Shaping an antibody Fv against a lipocalin-like protein

The site on this lipocalin-like domain-containing protein from Paenimyroides poses a mixed chemical problem. Its strands present leucines that offer nonpolar surface, while its loops mingle prolines with acidic side chains and backbone groups that need hydrogen-bond partners when buried.

Target sequence: MKKLLLLFAFISLISCTSEENFKRADISGEWKMTAYLGFVPELPQIEKGSVVWNIGATNISMTNNSEHAYVSQEGTFSYLWLNAETILINYPDFPGYYKVNLLDGKLRLTRTVQPGTPEVSDQPVLEFEK

Starting Fv: VH: QVQLVQSGAEVKKPGSSVKVSCKASGYGVLVYELHWVRQAPGQGLEWMGWIIMVFGTAQYNEKFKGRVTITADKSTSTAYMELSSLRSEDTAVYYCARWGDNFLYWGQGTTVTVSS VL: DIQMTQSPSSLSASVGDRVTITCKASQNIRNGLAWYQQKPGKAPKSLISSDNKLASGVPSRFSGSGSGTDFTLTISSLQPEDFATYFCQQYYTNPWTFGQGTKVEIK

Structure prediction before any mutation:
């Protein structure tokens, strides 16, 4: 009885936190980074399979076996959708806000700020394929 | 509408602790950054840290690390800022604030007076 | 931490005067600067964010300019309700830092 009630309360809380109605791209699955378009003198070459994000329903597992520590975190982090186009990844030391674009089997994550915060220019882009 | 309502004024002795509450309402209350800022009398503003309530994840200005703890109660949409080992220079108005529509929404402020 | 140096610390002006307040960042903060007005006993009120956007209800006599390290708030024709303290804030990186304020007083 009490455990079932707590499960229903938890489900209700999740529903309340997502009460805004919007459509989301289906970004689930295993994604292999193909490019990091950042503010560096020379764009890094990413060997396919060296940086992998496994995107689940509530977590992303990130592996970074590349020579470029800055292109991806390493570990498993919770995430959620803030609106139809923006996710928040709960990194240990900072929040990761990304605009999501899924087109022709290519996933683009553009680093951004929290929605409703004034935008800051020159944001890096992460590109992935399955 | 975004609203931030804070707990009432407090008078404290040096060496004690204070816990200020900020009840938030409006869109995105659990998933948006909630920041804490203080202002000593006749002084400028000083950022203390922030929390995202749904994760319970908090970050602190290194200046206050070890004395400040920011927590939340998701069920009441309320954040708390606790400052320990109070000193007279901690006398200030404490604000909670969050972004929305490209601008900060501010709580009404909580005056904390530390006097011996 | 990024230091925000605001000047002047105070000024006296008459209704109708043009007022200019400057804010200098110790590092490049791009366009990540906001301006606030504060009256005694009240929380700060947002005036301007990056891209020179005025907050709702803020009159067009307020304008912001600058990028990088040097920023300016201008009040083109001072009104009686504009006598207050003004702060700049950088939000480019944590910790947020604020200018020490500029008090605009009646001459």
């Amino acid at each position: 009885m009490k455990k079932l009630l707590l499960l229903f309360a938890f489900i209700s809380l999740i529903s309340c936190t997502s009460e805004e109605n919007f459509k989301r791209a289906d970004i689930s699955g295993e994604w292999k980074m193909t490019a990091y378009l950042g503010f560096v003198p020379e764009l890094p070459q990413i060997e396919k399979g060296s940086v992998v994000w496994n995107i689940g329903a509530t977590n992303i597992s990130m592996t970074n076996n590349s020579e470029h520590a800055y292109v991806s975190q390493e570990g498993t982090f919770s995430y959620l959708w803030l609106n139809a186009e923006t996710i928040l990844i709960n990194y240990p030391d900072f929040p990761g806000y990304y605009k999501v674009n899924l087109l022709d089997g290519k996933l683009r994550l553009t680093r951004t700020v929290q929605p409703g915060t004034p935008e800051v220019s020159d944001q890096p882009v992460l590109e992935f394929e399955k | 509408q975004v609203q931030l309502v804070q707990s009432g004024a407090e008078v404290k002795k040096p060496g004690s602790s204070v816990k200020v509450s900020c009840k938030a309402s409006g869109y995105g209350v659990l998933v948006y950054e909630l920041h804490w800022v203080r202002q000593a009398p006749g002084q400028g503003l000083e950022w203390m840290g922030w929390i995202i309530m749904v994760f319970g994840t908090a970050q602190y200005n290194e200046k206050f690390k070890g004395r400040v703890t920011i927590t939340a109660d998701k069920s009441t949409s309320t954040a708390y800022m606790e400052l320990s080992s109070l000193r007279s220079e901690d006398t200030a108005v404490y604000y909670c604030a969050r972004w929305g529509d490209n601008f900060l929404y501010w709580g009404q402020g909580t005056t904390v007076t530390v006097s011996s | 931490d990024i230091q925000m140096t605001q000047s002047p610390s105070s000024l006296s002006a008459s209704v109708g005067d043009r007022v200019t307040i400057t804010c200098k960042a110790s590092q490049n903060i791009r366009n990540g600067l906001a301006w606030y007005q504060q009256k005694p006993g009240k929380a700060p009120k947002s005036l301007i964010s990056s891209d020179n956007k005025l907050a709702s209800g803020v009159p067009s006599r307020f304008s912001g300019s600058g990028s990088g390290t040097d920023f300016t708030l201008t009040i083109s024709s001072l009104q009686p309700e504009d006598f207050a303290t003004y702060f700049c804030q950088q939000y480019y990186t944590n910790p947020w830092t604020f200018g020490q304020g500029t008090k605009v007083e009646i001459k």

H: and L: mark the binder's heavy and light chains, and unprefixed residues belong to the target. Numbering is sequential along each chain. Every structure and outcome here reflects a computed view of the interface, not a laboratory measurement. Each step makes substitutions in the reference, the best design so far, and is judged against it.

1. H:F55I/H:W99M replaces two aromatics: H:Phe55 lies against Leu80, Leu88 and Asn90, and H:Trp99 against Thr117 and Pro118. The predicted effect is to weaken binding greatly. The variant cannot be placed reliably, so its contacts are unknown, but aliphatic chains may cover these surfaces less well than rings. The starting design remains the reference.

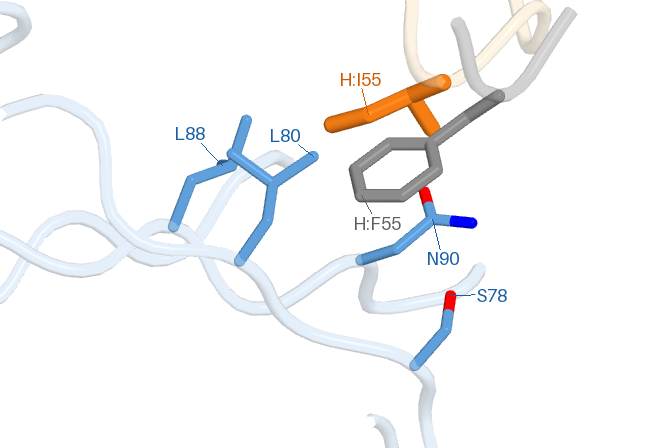
H:F55I overlaid on the reference pose near Leu80, Leu88 and Asn90, with the old side chain gray, the new one orange and target residues blue. These views use one predicted model apiece and draw its polar contacts as dashes; the text follows the consensus of the predictions, so the two can differ.

2. H:Y32V/L:S50V changes a tyrosine resting on Gln114 and Pro115 and a serine grazing Pro118 and Glu119. With this pair, modelled binding weakens sharply, and the reference stands. No dependable pose emerges; valine may be too short to replace the ring.

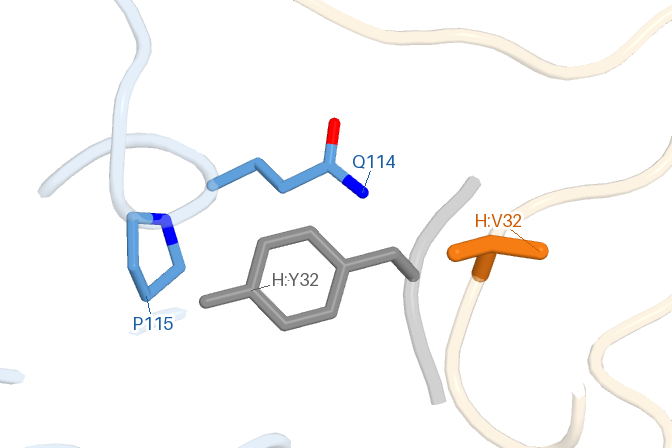
H:Y32V beside Gln114 and Pro115.

3. H:G100L/L:Y92W enlarges a glycine skimming Gly116 and a tyrosine touching Val120. Carrying both, the binder is predicted to bind far worse than the reference and is set aside. Its placement is uncertain, though crowding at either position is plausible.

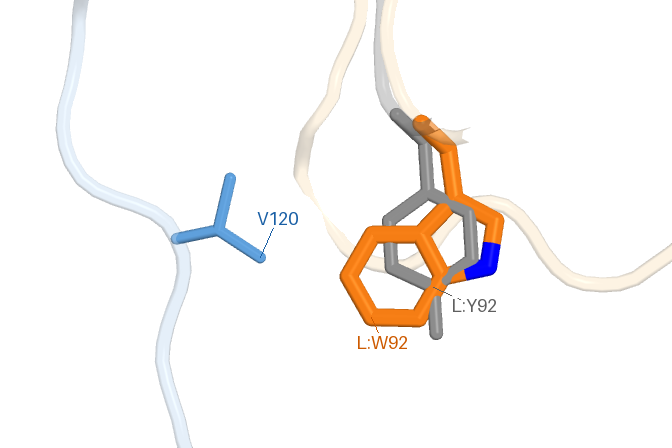
L:Y92W overlaid on the reference pose near Val120.

4. H:Y32W/L:Y91D alters the tyrosine on Gln114 and Pro115 and another covering Pro118 and Val120. The computed effect is much weaker binding, and both are discarded. The pose is unresolved, but aspartate would seem a poor partner for that nonpolar patch.

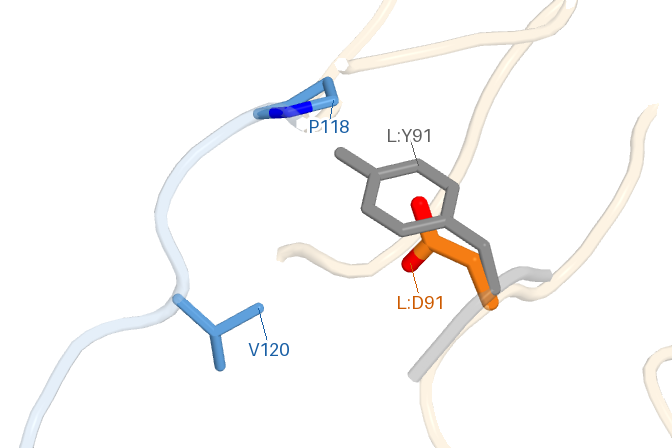
L:Y91D overlaid on the reference pose near Pro118 and Val120.

5. H:N102Q/L:S50R lengthens an asparagine that touches Pro118 and shares a backbone hydrogen bond with Gly116, along with the serine near Glu119. With these substitutions, predicted binding falls steeply, and neither is kept. No trustworthy structure results; longer side chains may not fit beside this loop.

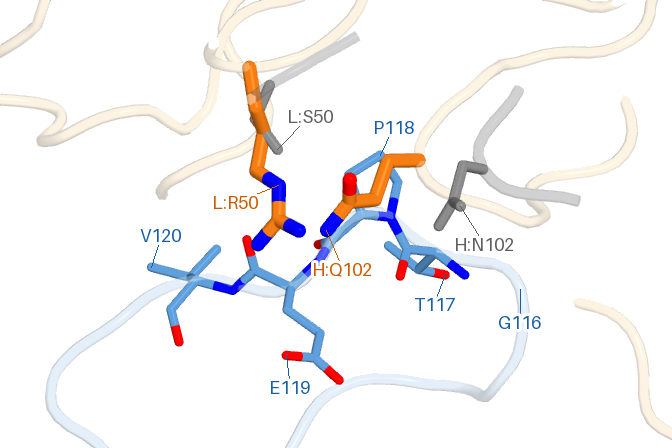
H:N102Q/L:S50R overlaid on the reference pose along Gly116 to Val120.

6. H:F55T/H:T57R exchanges the ring over Leu80 and Leu88 and a threonine hydrogen-bonded to Asn90. The resulting binder is expected to bind far worse than the reference and is dropped. Without a settled pose, loss of leucine cover or of that bond is only a conjecture.

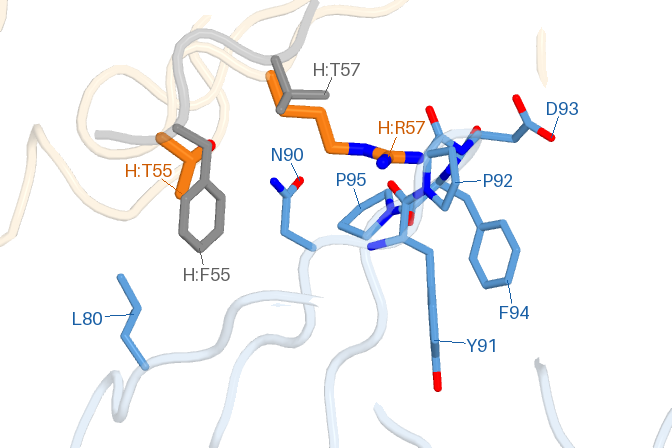
H:F55T/H:T57R overlaid on the reference pose near Leu80 and Asn90 to Pro95.

7. H:I52V/H:D101T shortens an isoleucine touching Leu88 and replaces an aspartate brushing Gly116. The modelled effect is a large loss of binding, so the reference stays. No reliable pose is found, and the old contacts do not explain so great a cost.

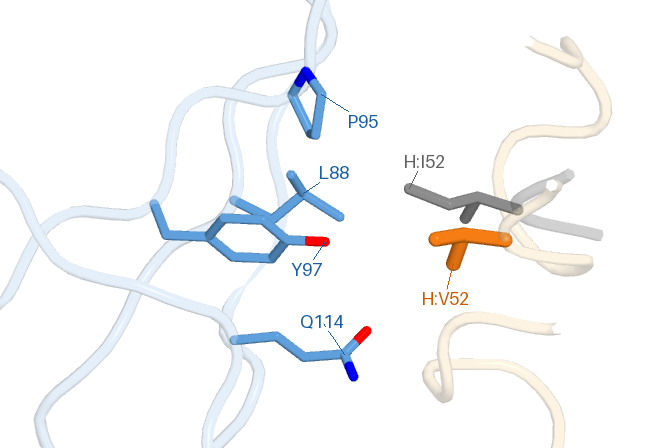
H:I52V overlaid on the reference pose among Leu88, Pro95, Tyr97 and Gln114.

8. H:F103H/L:Y91V changes a phenylalanine that just reaches Gly116 and the tyrosine over Pro118 and Val120. With this pair, computed binding weakens severely, and it is not retained. The new contacts are undetermined, but valine may fail to span the tyrosine's patch.

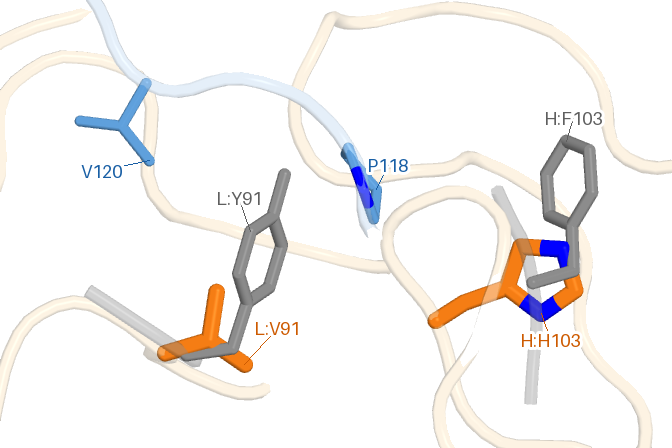
H:F103H/L:Y91V overlaid on the reference pose, with Pro118 and Val120.

9. H:Y32D/L:Y91W revisits the tyrosines on Gln114 and Pro115 and on Pro118 and Val120. Carrying these, the binder is predicted to bind far worse, lacks a dependable pose and is discarded. Both sites may prefer tyrosine specifically, although neither has been changed alone.

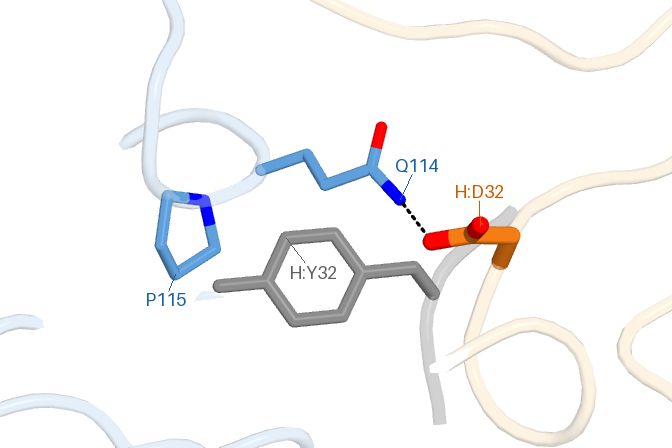
H:Y32D beside Gln114 and Pro115.

10. H:E33Y/H:F55W replaces a glutamate hydrogen-bonded to Tyr97 and, through its backbone, Gln114, together with the phenylalanine on Leu80, Leu88 and Asn90. The predicted effect is to strengthen binding, and this becomes the reference. H:Tyr33 gives up the bond to Tyr97 but lies against Pro95 and Tyr97, keeping the backbone bond. H:Trp55 extends to Ser78 and Tyr79, while H:Ile52 loses Leu88. Broader aromatic cover probably outweighs the losses, though neither substitution can be credited alone.

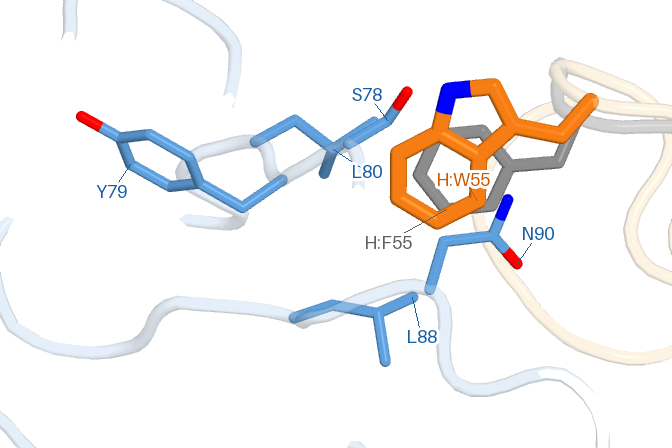
H:F55W with Ser78, Tyr79, Leu80, Leu88 and Asn90.

11. L:Y92R/L:P95Y changes the tyrosine on Val120 and a proline with no persistent target contact. With both, modelled binding improves, giving a new reference. L:Arg92 keeps Val120 and hydrogen-bonds to the backbones of Ser121 and Asp122, while L:Tyr95 bonds to that of Asp93. Elsewhere, some contacts lapse, but H:Val31 and H:Tyr33 gain bonds to Tyr97 and Pro95, respectively. Long hydrogen-bond donors appear to suit these loop backbones.

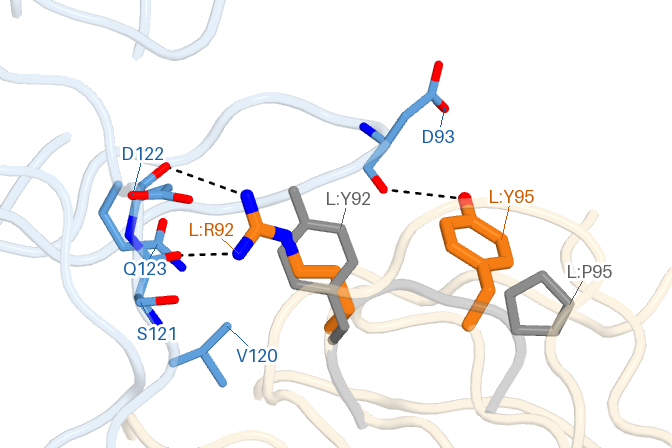
L:Y92R/L:P95Y with Asp93 and Val120 to Gln123.

12. H:G100Q/L:R30N/L:N31W alters the glycine near Gly116, an arginine that touches Phe39 and forms a salt bridge with Asp122, and an asparagine that touches Val120 and hydrogen-bonds to Ser121. Carrying these, the binder is expected to bind worse than the reference, which stands. H:Gln100 still only grazes Gly116, and L:Asn30 and L:Trp31 scarcely reach the target. The lost salt bridge and Ser121 bonds are likely causes.

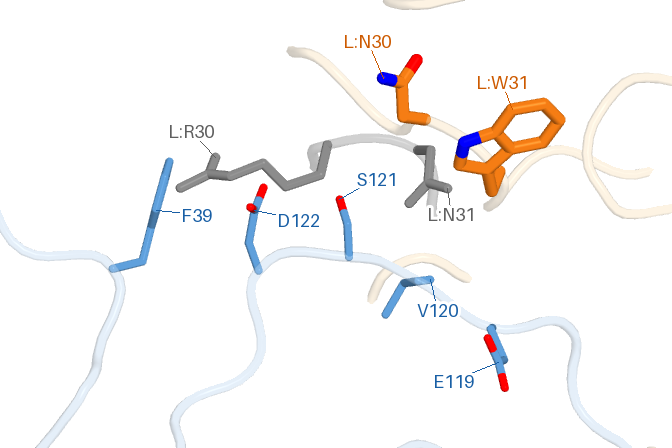
L:R30N/L:N31W with Phe39 and Glu119 to Asp122.

13. H:Y27V/H:V31T/L:N94S changes a tyrosine skimming Gly116, a valine on Leu80 and Leu82, and an asparagine brushing Phe94 and Pro95. The computed effect is stronger binding, and all three are carried forward. H:Thr31 preserves the leucine contacts and the backbone bond to Tyr97, while H:Val27 and L:Ser94 make no lasting contact. H:Asn102 regains Pro118 and L:Tyr95 settles against Asp93, suggesting an indirect adjustment; the substituted residues' own contacts do not explain the gain.

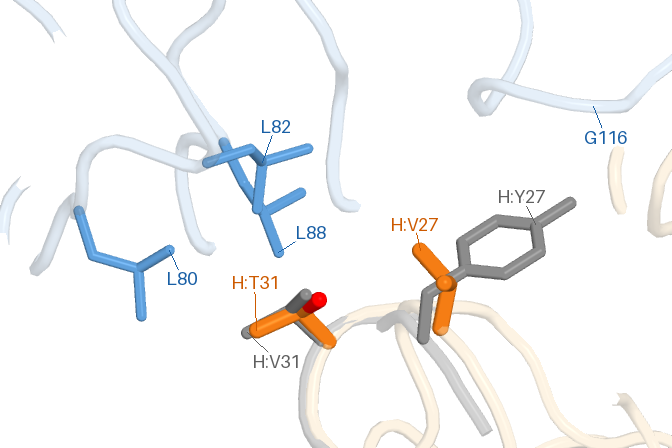
H:Y27V/H:V31T with Leu80, Leu82, Leu88 and Gly116.

14. H:W55F/H:N102S/L:N31S shrinks the tryptophan across the strands, the asparagine on Pro118 and the asparagine bonded to Ser121. With these, predicted binding weakens greatly, and the reference is kept. H:Phe55 misses Tyr79 and Ile89, H:Ser102 keeps its Gly116 bond but leaves Pro118, and L:Ser31 loses Val120 and Ser121. Backbone bonds from H:Trp99 and H:Asp101 also disappear, so the cost is probably cumulative.

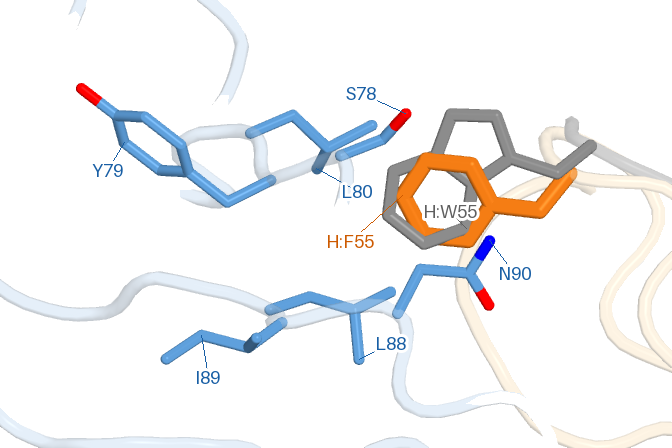
H:W55F with Ser78 to Leu80 and Leu88 to Asn90.

15. H:T31N/L:I29V/L:R30D replaces the threonine on Leu80 and Leu82, an isoleucine grazing Val120 and the arginine paired with Asp122. This binder is modelled to bind far worse than the reference and is dropped. H:Asn31 keeps the leucines but loses the Tyr97 bond, L:Val29 has no stable contact, and L:Asp30 puts negative charge beside Asp122. Trading attraction for repulsion probably contributes.

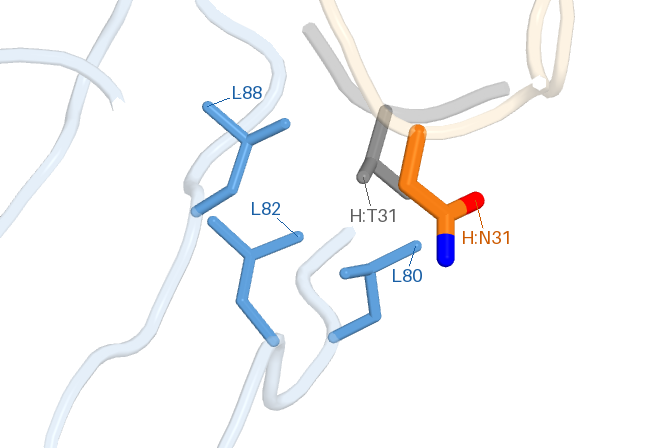
H:T31N with Leu80, Leu82 and Leu88.

16. H:Y32E/L:R30K/L:N31A changes the tyrosine on Gln114 and Pro115, the arginine on Phe39 and Asp122, and the asparagine bonded to Ser121. The predicted effect is to weaken binding, leaving the reference unchanged. H:Glu32 retains both neighbors, and L:Lys30 keeps the salt bridge but leaves Phe39. L:Ala31 loses the Ser121 bonds, and other bonds along that loop lapse. Charge pairing alone seems insufficient, even with L:Arg92 now also bridging to Asp122.

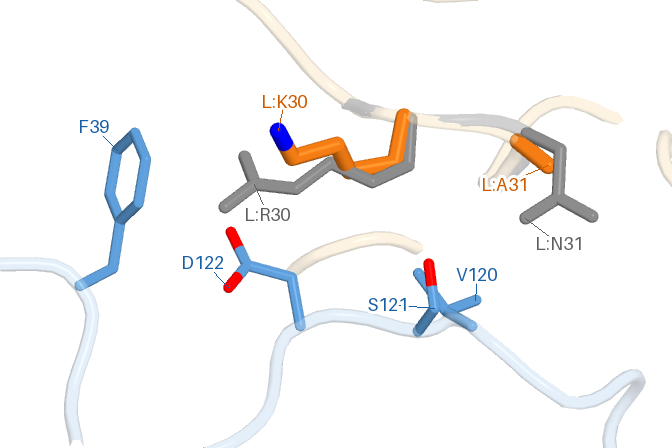
L:R30K/L:N31A near Phe39 and Val120 to Asp122, with the reference overlaid on the variant's pose.

The best design overall comes from step 13. It carries H:Y27V/H:V31T/H:E33Y/H:F55W and L:Y92R/L:N94S/L:P95Y, has a confidently modelled interface, and is predicted to bind far better than the start.

Final Fv: VH: QVQLVQSGAEVKKPGSSVKVSCKASGVGVLTYYLHWVRQAPGQGLEWMGWIIMVWGTAQYNEKFKGRVTITADKSTSTAYMELSSLRSEDTAVYYCARWGDNFLYWGQGTTVTVSS VL: DIQMTQSPSSLSASVGDRVTITCKASQNIRNGLAWYQQKPGKAPKSLISSDNKLASGVPSRFSGSGSGTDFTLTISSLQPEDFATYFCQQYRTSYWTFGQGTKVEIK

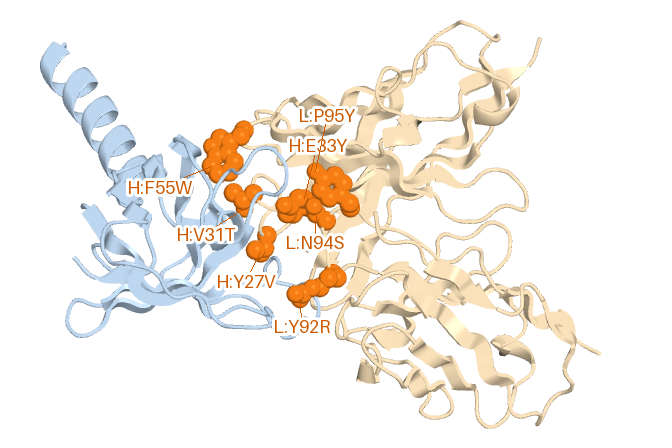
The final complex, with the target pale blue, the binder pale orange and side chains that differ from the start as orange spheres.

Against this target, the predictions favor aromatic cover of the leucines and prolines: tryptophan at H:55 over Leu80 and Leu88, tyrosine at H:33 against Pro95 and Tyr97, and H:Tyr32, H:Trp99 and L:Tyr91 along Gln114 to Val120. A compact, branched residue at H:31 suits Leu80 and Leu82.

They also favor well-placed polar partners: L:Arg30 for Asp122, L:Asn31 for Ser121, H:Thr57 for Asn90, H:Asn102 beside Gly116 and Pro118, and the long donors L:Arg92 and L:Tyr95 for loop backbone. They disfavor shrinking the central rings, swapping H:Tyr32 or L:Tyr91 even for tryptophan, losing the Ser121 bonds and placing an acid beside Asp122. Because substitutions always come in groups here, each single-position preference remains an inference.